# Side-chain swaps in a minibinder for a PsbP C-terminal domain protein

A leucine in a target loop is the landmark of this site, with side chains from two of the starting binder's helices gathered around it. The target is a PsbP C-terminal domain-containing protein from unclassified Elusimicrobiota, possibly one domain of it, and the binder has 72 residues and three helices. Every structure and binding outcome here is predicted, and none is measured.

Target: MSGKMRWAGLIAAAGVIWACTPPKYVAYVSRQNDFKCSAPWGWSVMSEKEGTRYANTTFIGPFAPEFYLGAPSLSVRWHAYSYPHRLADGVLEMYSSADDYIRQMINNVYGPQAELLEPVHDIFVAKRKAKHFVVLAPAPAPEGRQWGTVLDAQSNKPVNLRQHAYVIVPMQQGFYVLVYPATREGFKLYEPHFNQLVNTFLPLLK

Starting binder: MFDDIDFKDNPDIAKVYNALKYLYENKNILSEEEKEDLIDYIVEEFIKLFKEQPKEEAVLKIYVYLSRFLER

Predicted complex (target, then binder):
Amino acid sequence: MSGKMRWAGLIAAAGVIWACTPPKYVAYVSRQNDFKCSAPWGWSVMSEKEGTRYANTTFIGPFAPEFYLGAPSLSVRWHAYSYPHRLADGVLEMYSSADDYIRQMINNVYGPQAELLEPVHDIFVAKRKAKHFVVLAPAPAPEGRQWGTVLDAQSNKPVNLRQHAYVIVPMQQGFYVLVYPATREGFKLYEPHFNQLVNTFLPLLK
Amino acid sequence: MFDDIDFKDNPDIAKVYNALKYLYENKNILSEEEKEDLIDYIVEEFIKLFKEQPKEEAVLKIYVYLSRFLER
Repeated sequence: MSGKMRWAGLIAAAGVIWACTPPKYVAYVSRQNDFKCSAPWGWSVMSEKEGTRYANTTFIGPFAPEFYLGAPSLSVRWHAYSYPHRLADGVLEMYSSADDYIRQMINNVYGPQAELLEPVHDIFVAKRKAKHFVVLAPAPAPEGRQWGTVLDAQSNKPVNLRQHAYVIVPMQQGFYVLVYPATREGFKLYEPHFNQLVNTFLPLLK
Repeated sequence: MFDDIDFKDNPDIAKVYNALKYLYENKNILSEEEKEDLIDYIVEEFIKLFKEQPKEEAVLKIYVYLSRFLER
């Protein structure tokens, strides 16, 4: 019976696999040196300057059909109190506080059908008081096949059932927004990666 | 917002990028149905690009711009 030989071979193979297995996370320093964190290993990184000293950063994961755009992402964005932020459509927005930002996002982006799966509450990030919430909010989706959609049982129409997690970290000159914009079906797949980002987030400026 | 992207070697990327730029520039003129049809086209074509070229900078830029548009 060759079971002991196969068992010994499995141990050796397991040892090699563990030595060659990449880490789950990698240390990341923002392109503007305004923050550092642990980022998901192997994810792509897009970074843009925000003002003169900050970076808006997006980590983009692998293909996953549970997500509306076919991939999860995590972002770190900076909002200064001293100047407006240019939105994608050229509109300028300015927020007077982290609470103002949260109120406007819930009211204007997620709308009256939004449900707070985790209400806005205090947590600590880098020894700073921060705000955290998780919102569930449907958005219309085109008919036909789409990734990251579910069929609404009552209307029989597809919806993008957004489940987005936010952490807002106030600073002296503005605030950081950390976002995991998932779907209900995709949320648990990369929630640990968001938690790792949040738990290791370290602003480097005052 | 839309920097010049070098995609001379990939017309499929160029088509999706230009459609997204058109959506951004004309969102206030397009009907809701026209916006929904254009978004559906962009998302469907983007996912094909992403599955084939997930590390291409132009594709990643499309992801970022498209995700920002949809967050609103």

That leucine is the target's Leu69. Each trial makes swaps in the working design, the best binder so far, and is compared with it.

## Trial 1: M1D, A14S and F50K

The binder's Met1 touches target Ala88, Ala14 has no steady contact, and Phe50 in helix 2 rests against target Ile60, Phe63 and Ala71. Carrying these swaps, the predicted complex appears less stable than the working design's.

Asp1 and Ser14 make no lasting contact. Lys50 keeps Ala71 and hydrogen-bonds to the target's Gly61 backbone, but leaves Ile60 and Phe63, while binder Phe46 loses target Leu69. Lost hydrophobic cover is a plausible cause, though no swap is isolated.

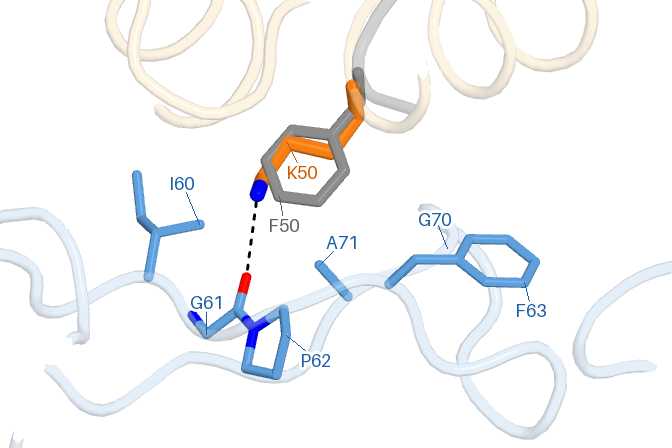
F50K near target Ile60, Gly61, Phe63 and Ala71, with the old side chain gray, the new one orange and target residues blue. Dashes in these pictures mark polar contacts in a single prediction; the description keeps to bonds found in a majority of the models.

## Trial 2: K61W

The binder's Lys61, in helix 3, lies against target Met46. With K61W, the predicted association seems to deteriorate sharply.

The variant has no reliable placement on the target. A rigid indole may not fit where a flexible lysine does.

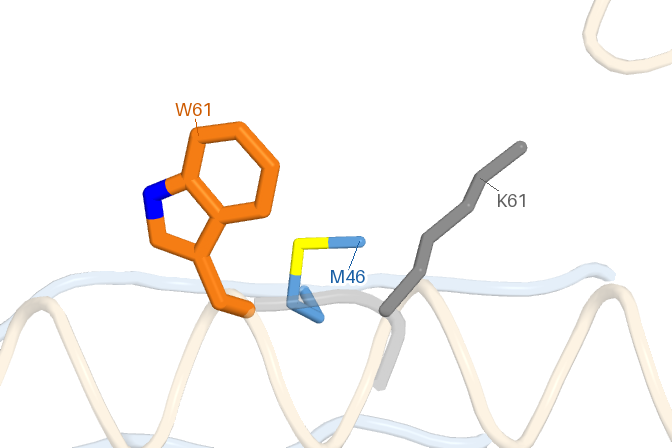
K61W beside target Met46, with the variant laid onto the earlier pose.

## Trial 3: K55H

From the loop before helix 3, binder Lys55 hydrogen-bonds to target Ser44 and the Gly42 backbone. In the K55H variant, the bond with the target is predicted to be about as strong as in the working design.

His55 keeps only the Ser44 bond, and binder Lys27 stops leaning on target Asp89. The Gly42 bond looks dispensable, but the swap is not adopted.

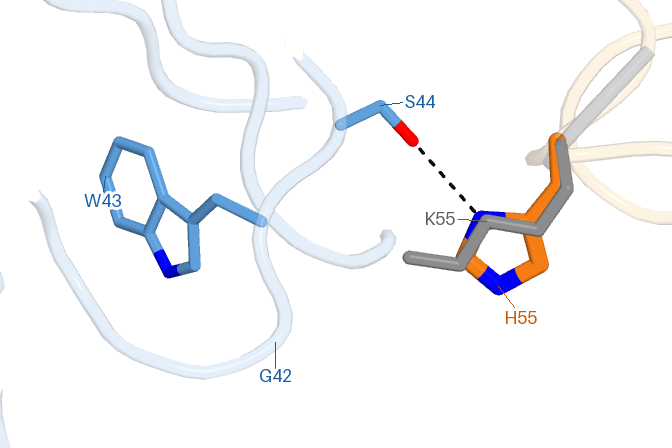
K55H beside target Gly42, Trp43 and Ser44.

## Trial 4: F46L

The binder's Phe46, in helix 2, sits against target Leu69. Carrying F46L, the modelled complex appears far less stable.

No dependable binding arrangement emerges. Leucine is hydrophobic too, so the ring's size and shape probably matter, either at the interface or in bracing the binder's helices.

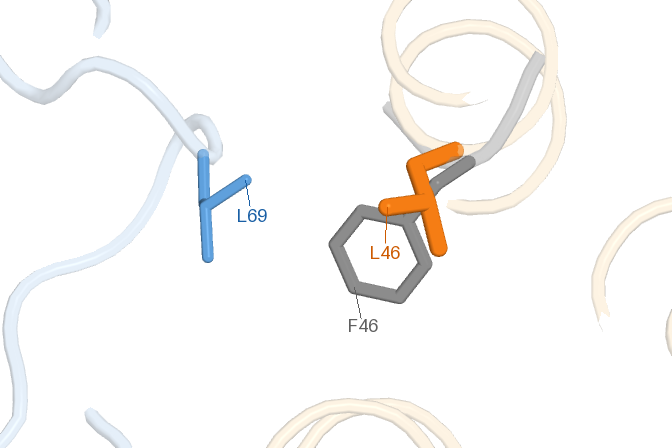
F46L beside target Leu69, with the variant laid onto the earlier pose.

## Trial 5: E57N, Y63H and Y65K

In helix 3, binder Glu57 and Tyr65 only graze target Met46 and Glu48, respectively. Binder Tyr63 contacts target Ile60, Leu69, Ala71 and Ser73, hydrogen-bonding to Ser73 and the Ala71 backbone. With these swaps, the computed association seems to deteriorate greatly.

The binder docks differently, and none of the new residues holds a contact. Histidine lacks tyrosine's reach and hydrophobic surface, making Y63H the likeliest cause, although it is not tested alone.

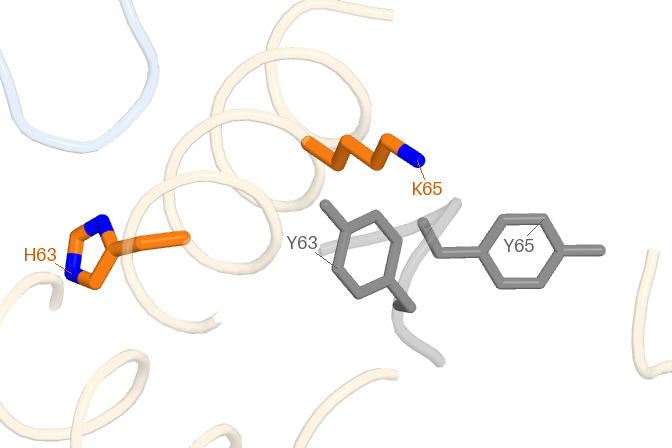
Y63H and Y65K, with the old binder laid onto the new pose and no target residue close enough to draw.

## Trial 6: E57W, S67Y and E71I

Along helix 3, binder Glu57 brushes target Met46, Ser67 brushes target Leu69, and Glu71 forms a salt bridge with target Arg77. In this variant, the predicted bond is weaker than in the working design.

Trp57 meets target Met46, Tyr67 meets Pro181 and Ile71 meets Tyr68, while binder Lys61 gains a salt bridge to target Glu48. Losing Arg77's charge partner or crowding the surface may outweigh these additions, but the contacts do not settle it.

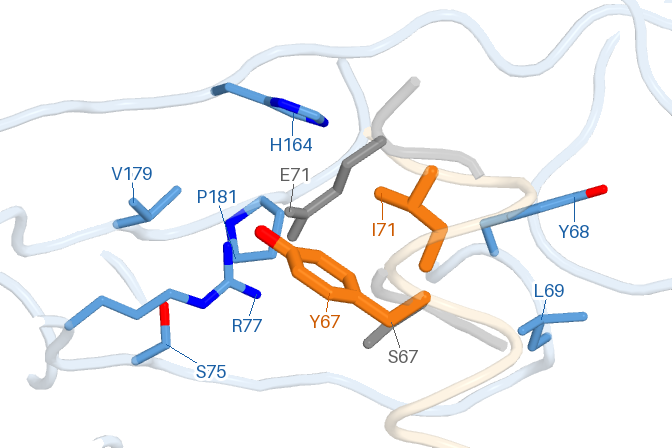
E71I and S67Y near target Tyr68, Leu69, Arg77 and Pro181.

## Trial 7: Y24W

The binder's Tyr24, in helix 1, touches target Ala88. Carrying Y24W, the predicted complex appears about as stable as before.

Trp24 spreads across target Ala88, Asp89 and Gly90. This loop seems to accommodate a larger ring without rewarding it, and Tyr24 stays.

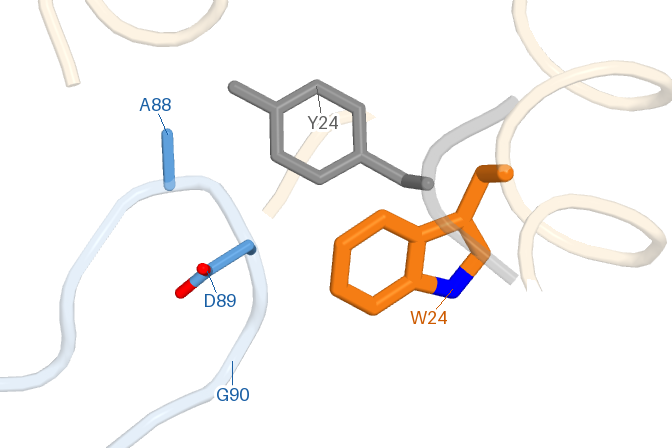
Y24W beside target Ala88, Asp89 and Gly90.

## Trial 8: D40L, K55R and L66A

Binder Asp40, in helix 2, touches target Pro142 and hydrogen-bonds to Gln146. Binder Lys55 bonds to target Gly42 and Ser44, and Leu66 in helix 3 contacts target Leu69. With these swaps, the predicted association seems to deteriorate severely.

The binder takes a different pose, with Leu40 on target Met46 and Ile60, and Arg55 and Ala66 disengaged. Removing part of the shell around Leu69 could be responsible, but the three effects cannot be separated.

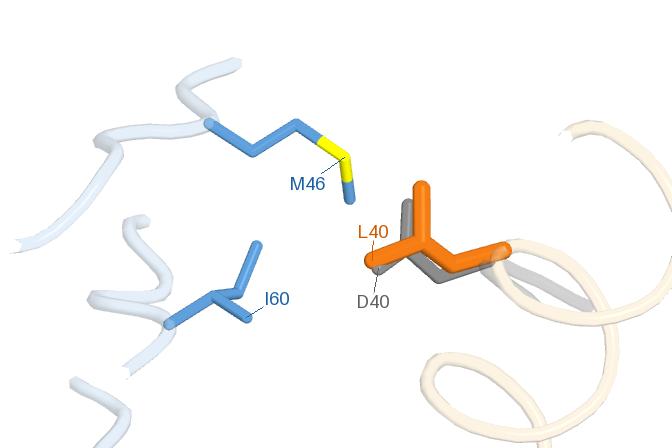
D40L beside target Met46 and Ile60, with the old binder laid onto the new pose.

## Trial 9: L70R

The binder's Leu70, late in helix 3, touches target Tyr68 and Leu69. In the L70R variant, the computed bond is roughly as strong as in the working design.

Arg70 retains only Tyr68, presumably through its aliphatic stem. Binder Tyr65 and Phe69 reach target Ala88, Tyr65 with a backbone hydrogen bond, which may offset the loss. The working design keeps Leu70.

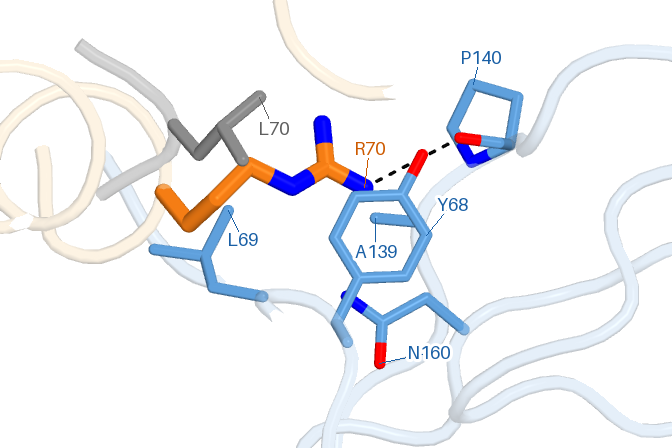
L70R near target Tyr68, Leu69 and Pro140.

## Trial 10: F46M

This swap puts methionine where binder Phe46 meets target Leu69. Carrying F46M, the modelled complex appears much less stable.

The prediction cannot place the binder with confidence. A flexible hydrophobic chain serves no better than leucine, again suggesting a need for the phenyl ring's shape.

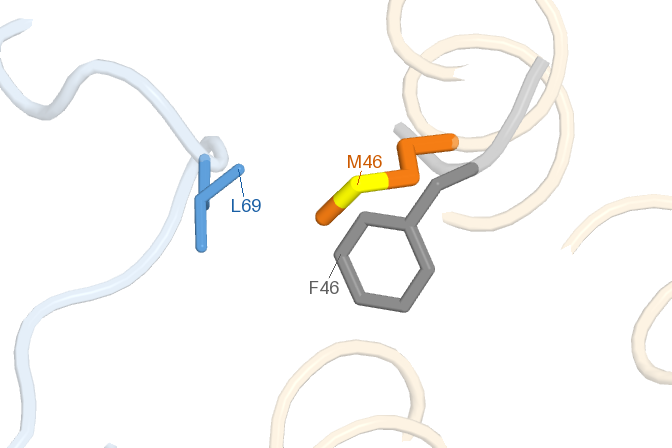
F46M beside target Leu69, with the variant laid onto the earlier pose.

## Trial 11: L60N

Binder Leu60, in helix 3, nestles against the target's strand residues Ser44, Met46 and Ile60. With L60N, the predicted association seems to deteriorate drastically.

No trustworthy pose remains. An amide on this largely nonpolar patch would probably shed water without finding enough hydrogen-bond partners in return.

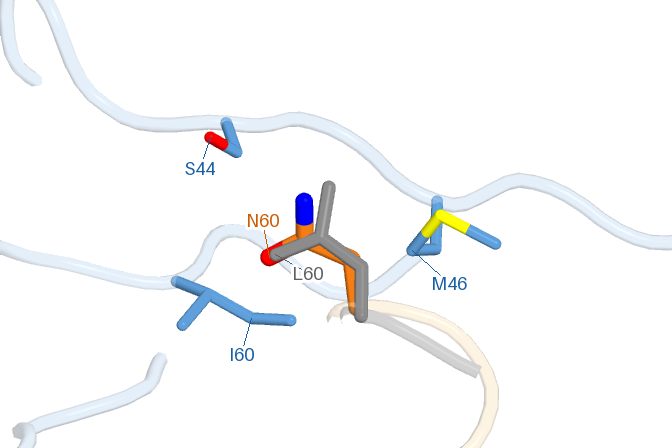
L60N beside target Ser44, Met46 and Ile60, with the variant laid onto the earlier pose.

## Trial 12: P54K

The binder's Pro54, in the loop before helix 3, just skims target Ser44. In the P54K variant, the predicted bond is weaker than in the working design.

Lys54 also only skims Ser44. Binder Phe50 loses target Phe63 and Lys55 loses its Gly42 bond, although Tyr65 gains a hydrogen bond to target Glu48. Proline's rigidity may help position its neighbors.

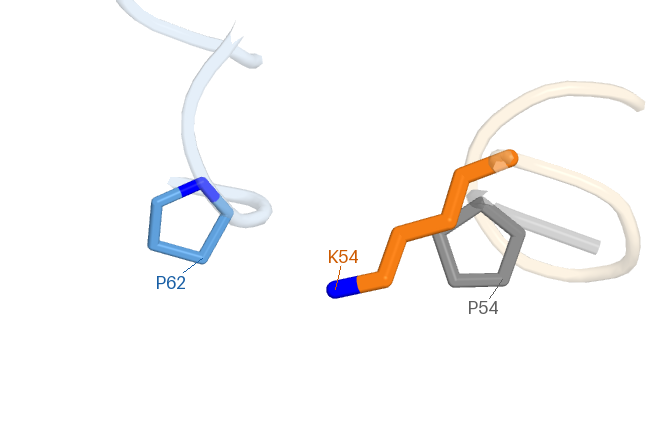
P54K near target Pro62.

## Trial 13: K27N

Binder Lys27, in helix 1, lies against target Asp89 and forms a salt bridge with it. Carrying K27N, the predicted complex appears more stable, and this variant becomes the working design.

Asn27 still touches Asp89, without the charge pair. Binder Phe69 now meets target Ala88, and Arg72 meets target Val109. The shorter side chain may let the end of helix 3 settle closer, while an exposed salt bridge is often worth little.

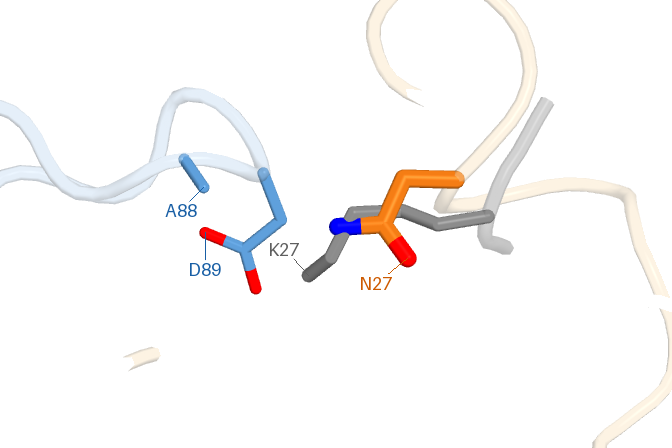
K27N beside target Ala88 and Asp89.

## Trial 14: A19K, D40I and S67Q

Binder Ala19, in helix 1, has no steady contact, Asp40 touches target Pro142, and Ser67 grazes target Leu69. With these swaps, the predicted association seems to improve, and all three join the working design.

Lys19 stays off the interface. Ile40 covers target Pro140, Ala141 and Pro142, and Gln67 hydrogen-bonds to target Ser73. Binder Glu44 also reaches Pro142, and Glu71 reaches target His164. Isoleucine plausibly suits the nonpolar proline loop, and glutamine can span a gap that serine cannot, but the credit belongs to the set.

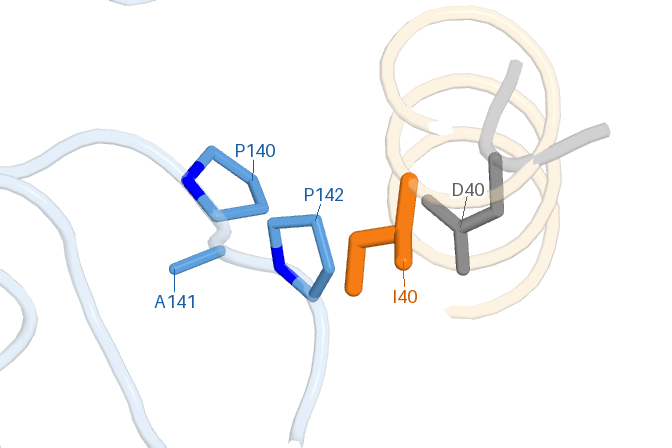
D40I beside target Pro140, Ala141 and Pro142.

## Trial 15: D3S, N27G and F46Y

Binder Asp3, near the N-terminus, has no steady contact, Asn27 touches target Asp89, and Phe46 touches target Leu69. In this variant, the predicted bond is far weaker than in the working design.

The pose shifts. Ser3 hydrogen-bonds to the target's Ser47 backbone, but Gly27 and Tyr46 hold no contacts. Binder Glu36, Ile47 and Phe50 lose target Pro140, Leu69 and Ile60, respectively. An added hydroxyl at the sensitive position 46 is one suspect, and a helix-loosening glycine is another.

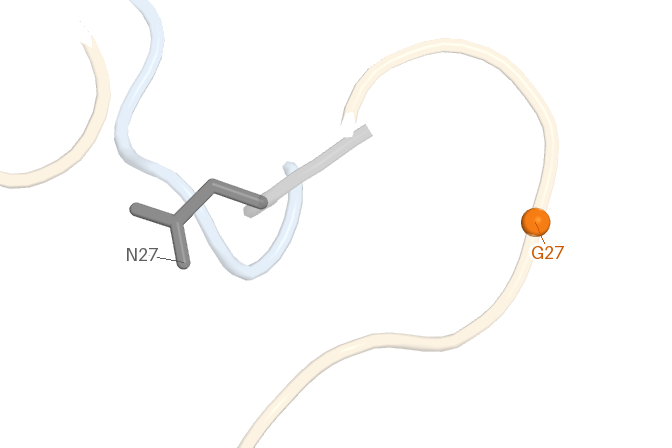
N27G, with the old binder laid onto the new pose and no target residue close enough to draw.

## The resulting design

The best design comes from trial 14 and carries A19K, K27N, D40I and S67Q. It is predicted to bind far better than the starting binder, with a confidently modelled interface.

Final binder: MFDDIDFKDNPDIAKVYNKLKYLYENNNILSEEEKEDLIIYIVEEFIKLFKEQPKEEAVLKIYVYLQRFLER

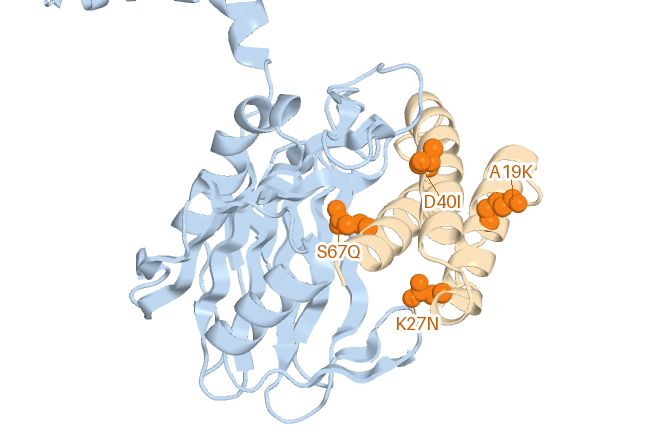
The whole final complex, with the target pale blue, the binder pale orange and side chains that differ from the start as orange spheres.

## What this target wants

The predictions favor a hydrophobic shell around target Leu69, built from binder Val43, Phe46, Ile47, Tyr63 and Leu66, with Phe50 and Leu60 extending it over target Ile60, Phe63 and Met46. Single swaps most clearly support phenylalanine at binder position 46, nonpolar leucine at 60, lysine over tryptophan at 61, and proline at 54. The case for Phe50, Leu66 and the hydrogen-bonding Tyr63 rests on combined swaps.

Around that core, the predictions favor a short, neutral Asn27 beside target Asp89. They also favor, as a set with Lys19, a hydrophobic Ile40 on the proline loop and a polar Gln67 reaching target Ser73. Binder positions 24, 55 and 70 tolerate the single swaps tried.

The changes to avoid are those that shrink the core side chains or make them polar, and bulk added to helix 3 merely to touch more of the target. Extra contacts and salt bridges do not by themselves bring stronger predicted binding.